User: Which surface does this minibinder cover on its target, a RES domain-containing protein?

Target: MFLYRIVKKKFATNVEQVFDGEGARRYGGRWNSAGNRCVYLATSESLAILEVLVHLNDTELLNDYDLYRIDIDETSIIELDQSYLPDDWQEDPAPSSTALIGDEWLESEMSLCLKIPSTIVPREFNCLLNLQHAAFNLEELEVVKLAFNPDHRLSR

Starting binder: MARLIRFRALASPRIYFFLVSYRPRGASRRVLRNVEYEASSDSEDEVDAFAAALEAYAESLEEEQ

Expert: It pairs with the target's strand from Ile77 to Glu79 and covers a hydrophobic patch around Leu80 and Met110, bordered by acidic Asp81 and Glu104. All structures and binding outcomes here are computed, not measured. The baseline is the best design so far.

User: How does F7I, R8K, F18H compare with the start in affinity?

Expert: It is predicted to fall far short. Binder Phe7 and Phe18 originally cover hydrophobic target residues, including Leu80 and Trp105 respectively. Smaller or more polar replacements may cover them poorly, but no reliable pose emerges.

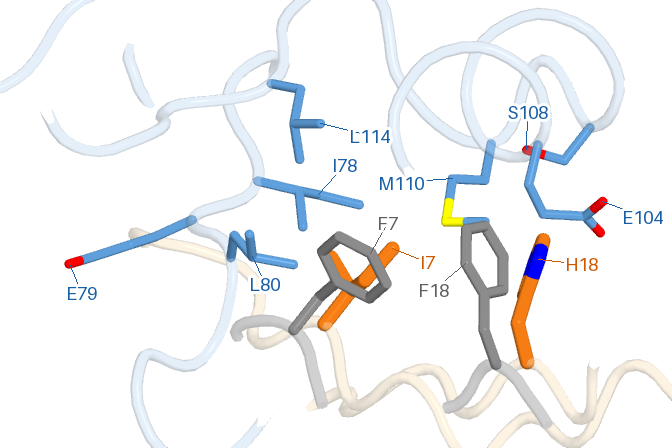
F7I and F18H near target Leu80 and Met110, with old side chains gray, new ones orange and target residues blue. Dashes in these pictures mark polar contacts in a single prediction; only those that persist from model to model count as bonds in the text.

User: If we make F7V, R8Y and Y16L, do we lose affinity?

Expert: Yes, predicted affinity falls sharply, and the pose is uncertain. The binder gives up two rings touching target Ile78 and Met110, plus the charge pairing with Asp81; any could matter.

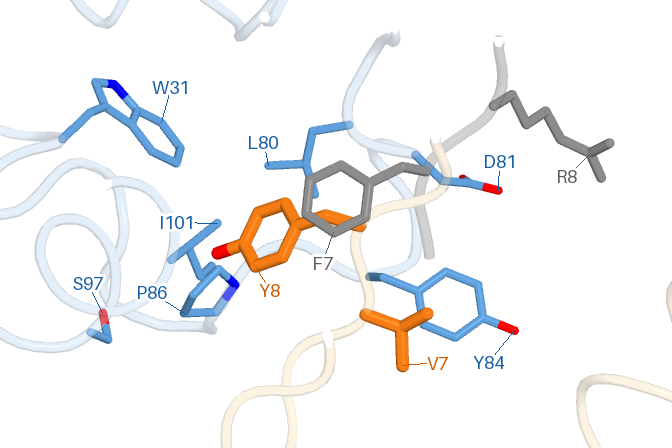
F7V and R8Y, overlaid on the earlier pose, near target Leu80 and Asp81.

User: What happens to affinity with L4Y, Y22L and N34H?

Expert: Predicted affinity rises, making this the baseline. Binder Tyr4 adds a hydrogen bond to target Tyr84, which leucine's side chain cannot make. Binder His34 rests against target Ser108, while position 22 leaves target Ser97. Their contributions are not separated.

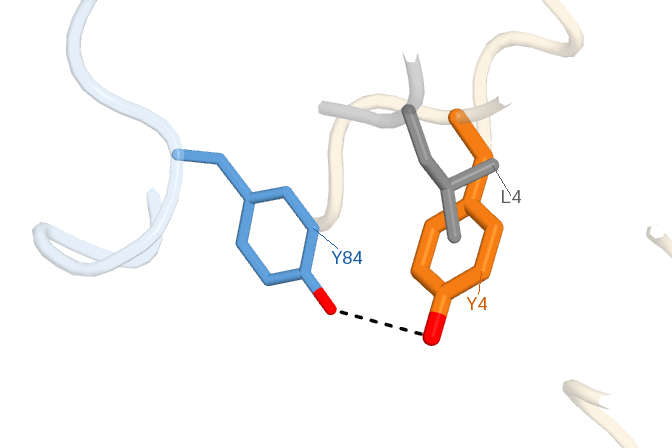
L4Y beside target Tyr84.

User: Are A9R, A11G and V31R neutral for binding?

Expert: No, they are predicted to be very detrimental, leaving no dependable pose. Glycine may loosen the binder loop touching target Glu74 and Thr75, and the arginines may crowd sites near target Ile78 and Glu104.

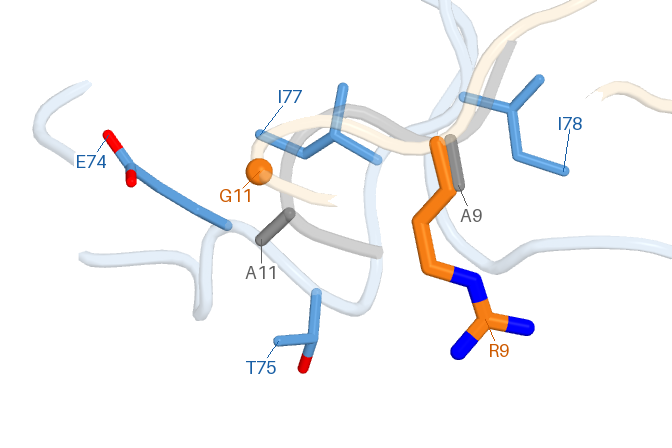
A9R and A11G near target Glu74, Thr75 and Ile78.

User: How does Y4L with H34N compare with the baseline?

Expert: It falls short in predicted affinity. These reversions remove the hydrogen bond to target Tyr84 and most contact with Ser108, suggesting that at least one helps this baseline.

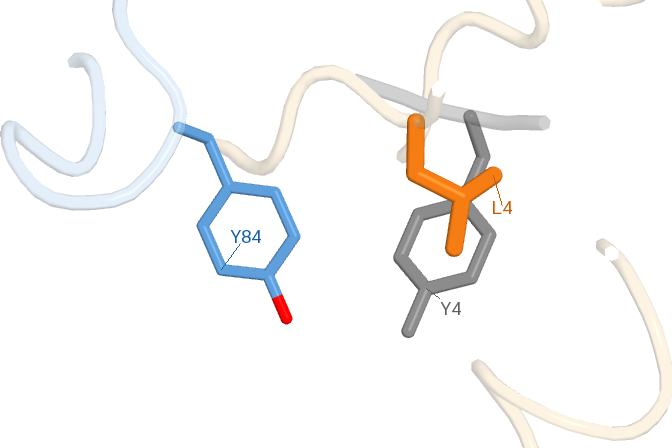
Y4L beside target Tyr84.

User: Do A2L, R6Y and F18D cost affinity?

Expert: Yes, modelled affinity drops steeply, with no trustworthy pose. Tyrosine cannot reproduce binder Arg6's salt bridge to target Asp81, and aspartate probably suits neither the target's hydrophobic Trp105 nor its negative Glu104.

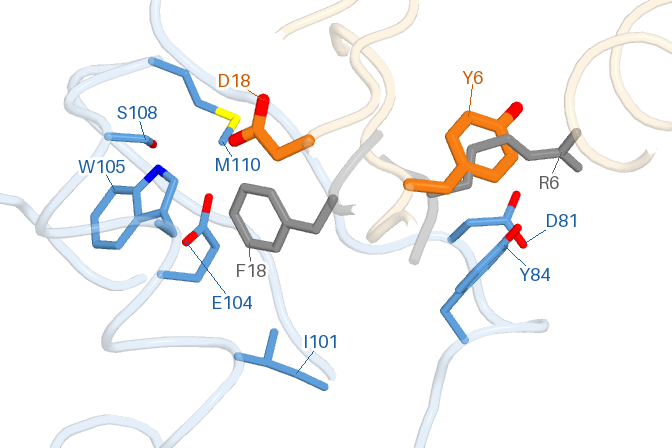
R6Y and F18D near target Asp81, Glu104 and Trp105.

User: What happens with L22Y, H34N and Y37F?

Expert: Predicted affinity rises greatly, and all three carry forward. Binder residue 34 shifts from target Ser108 to Met110. Binder Phe17 replaces Tyr16 against target Ile78 and Met110, and binder Arg3 gains a salt bridge to target Glu104. Binder positions 22 and 37 make no stable contact, so any effect is probably indirect.

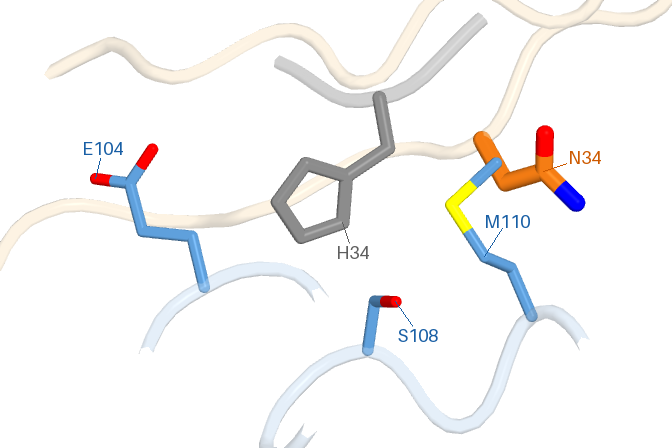
H34N near target Ser108 and Met110.

User: Is combining I5K, Y16R and L32V neutral?

Expert: No, predicted binding is much weaker. Binder Lys5 still touches target Ile101 and adds Tyr84, perhaps burying a charge unfavorably. Binder Val32 keeps leucine's partners, and Arg16 finds no lasting contact.

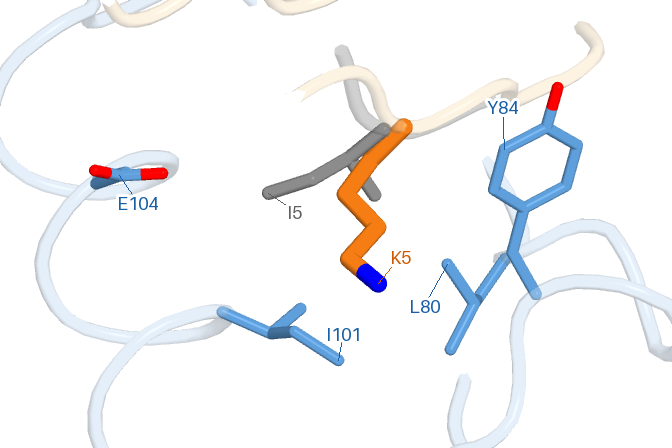
I5K near target Tyr84 and Ile101.

User: How does Y4I, L10P, L32R compare?

Expert: It closely matches the baseline in predicted affinity, so the baseline stays. The binder loses hydrogen bonds to target Tyr84 and Ile77, but its Arg32 forms a salt bridge with target Glu104, possibly compensating.

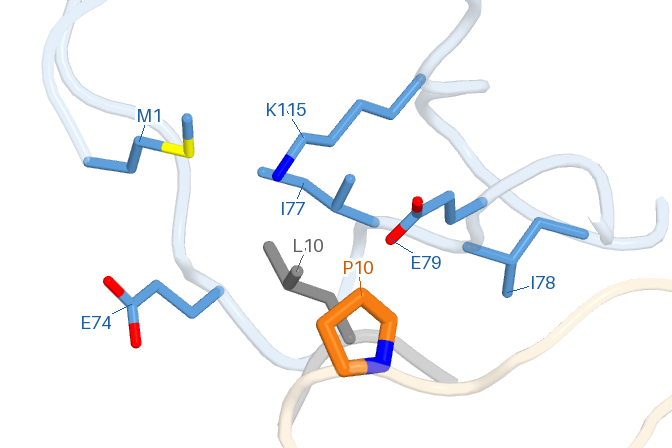
L10P near target Ile77, Ile78 and Glu79.

User: If we make L10P and S21D, do we lose affinity?

Expert: Yes, predicted affinity falls sharply. Proline, lacking an amide hydrogen, again loses the backbone bond to target Ile77. Since the previous design tolerates that, the difference may be aspartate repelling target Glu104, or the absence of compensating changes.

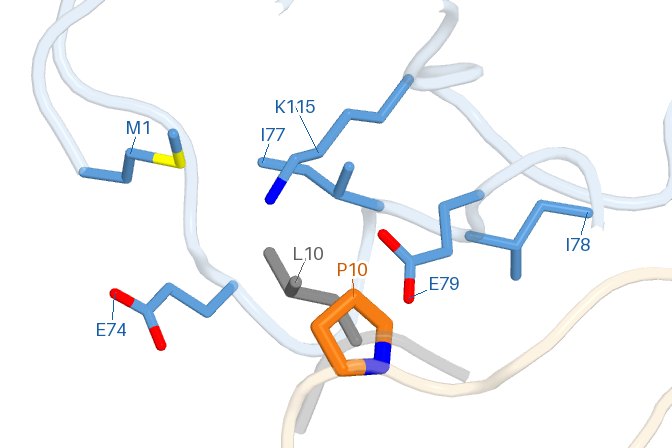
L10P near target Glu74, Ile77 and Glu79.

User: What do R3H, R8S and S21T do to affinity?

Expert: Computed affinity plunges, and the binder docks differently. It loses its salt bridge to target Glu104 and its residue 8 backbone bond to target Glu79, while binder Thr21 meets target Met110. No single change can be blamed.

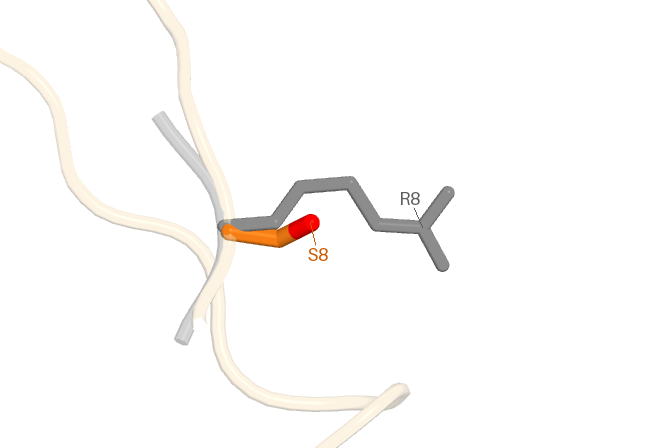
R8S, with the old binder overlaid on the new pose and no target residue close enough to draw.

User: Are A11Y, F17I and S21K neutral?

Expert: No, they are predicted to be highly detrimental, with no reliable pose. Losing binder Phe17's ring against target Ile78 and Met110 could matter, as could added bulk at the two small positions.

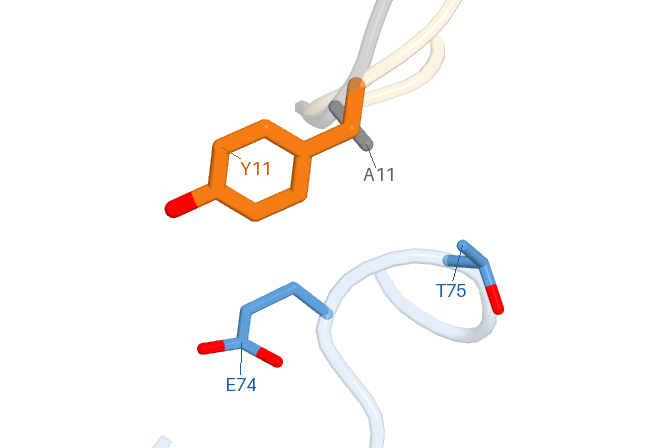
A11Y near target Glu74 and Thr75.

User: How does R6N, A9K, L32K fare against the baseline?

Expert: Its predicted affinity falls far short. Binder Asn6 hydrogen-bonds to target Asp81 but lacks arginine's salt bridge and bond to Ser83, and binder Tyr4 leaves target Tyr84. Binder Lys32's salt bridges to target Glu104 and Glu107 apparently cannot compensate, and binder Lys9 only grazes the surface.

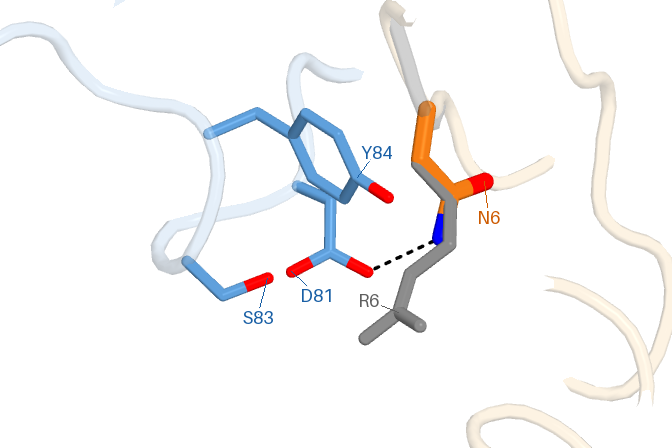
R6N near target Asp81, Ser83 and Tyr84.

User: Do we lose affinity with R6N and L19V?

Expert: Yes, the predicted loss is large. In a different pose, binder residue 6 moves from target Asp81 to Glu104 and Glu107, and binder Val19 retains only target Glu104. Both R6N designs suggest that arginine helps anchor the binder, though neither isolates it.

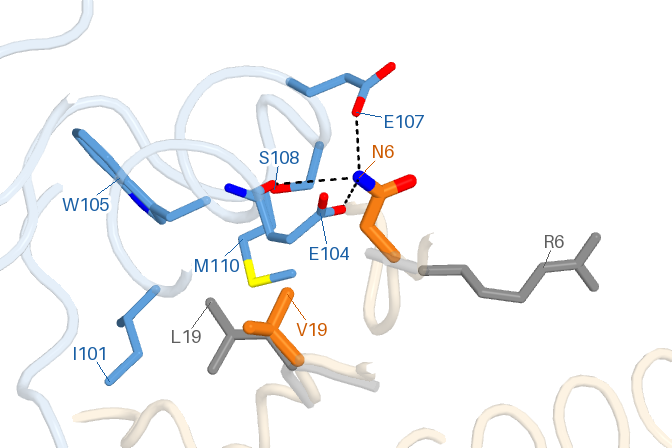
R6N and L19V near target Glu104 and Glu107, with the old binder overlaid on the new pose.

User: What happens when R3Y, F7L and L32M are introduced?

Expert: Modelled affinity falls steeply. The binder repositions, with its Met32 taking over from Phe7 against target Met110 and Leu114. The ring may be what holds the original arrangement.

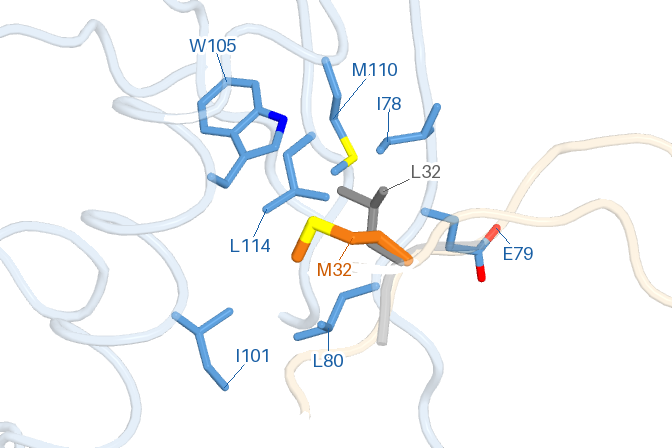
L32M near target Trp105, Met110 and Leu114, with the old binder overlaid on the new pose.

User: Is A11Q with L19Y neutral?

Expert: No, predicted binding is far weaker. Binder Gln11 and Tyr19 add hydrogen bonds to target Glu74 and Glu107 respectively, while binder Leu32 leaves target Glu104. These contacts do not explain so large a drop.

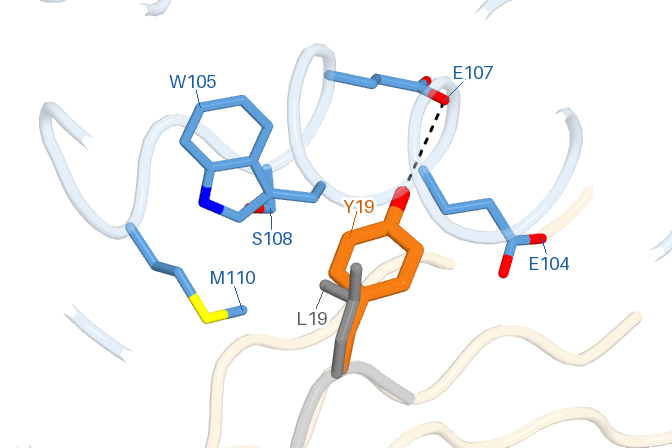
L19Y near target Glu104, Glu107 and Met110.

User: How does R6I with F7M compare?

Expert: It falls short in predicted affinity. Binder Ile6 keeps the backbone bond to target Asp81 but loses the salt bridge. Flexible, nonpolar binder Met7 still reaches target Leu80, Met110 and Leu114, which may limit the damage.

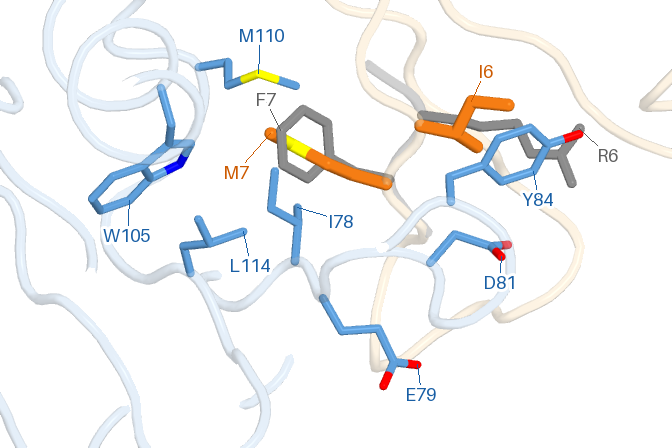
F7M and R6I near target Asp81, Met110 and Leu114.

User: If we make R3H and Y4L, do we lose affinity?

Expert: No, we are predicted to gain it, and this becomes the baseline. At target Glu104, binder His3 replaces a salt bridge with a hydrogen bond, while binder Leu4 only brushes target Tyr84, losing that hydrogen bond. The contacts leave the gain unexplained.

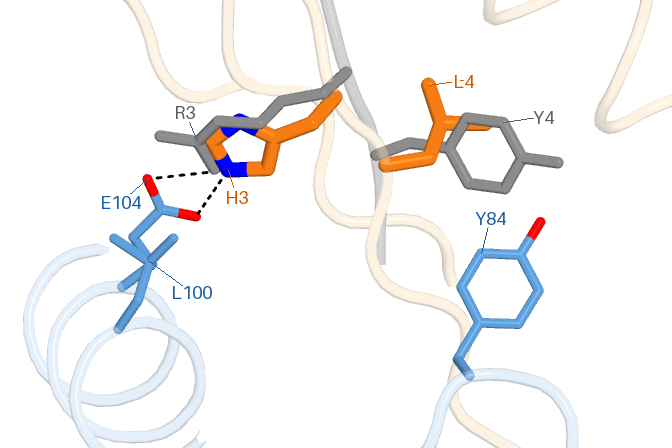
R3H and Y4L near target Tyr84, Leu100 and Glu104.

User: Which design is best overall?

Expert: That last one, which differs from the start only by R3H and Y37F yet is predicted to bind far better: MAHLIRFRALASPRIYFFLVSYRPRGASRRVLRNVEFEASSDSEDEVDAFAAALEAYAESLEEEQ

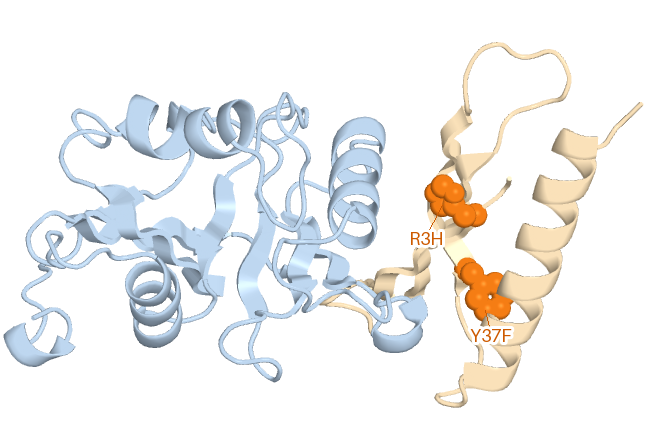
The final complex, with the target pale blue, the binder pale orange and side chains differing from the start as orange spheres.

User: What does this target want from a binder?

Expert: The predictions favor backbone pairing of binder Arg6, Arg8 and Leu10 with target Asp81, Glu79 and Ile77, with binder Arg6 also supplying a salt bridge. They favor hydrophobic cover from binder Ile5, Phe7, Phe17 and Leu19, and a small Ala11. Target Glu104 accepts hydrogen bonds from binder His3 and Ser21, whereas a bond to target Tyr84 appears dispensable.

They disfavor designs that replace binder Arg6 or Phe7, put charge at position 5, or place aspartate near target Glu104. Because every design combines changes, these preferences remain inferences.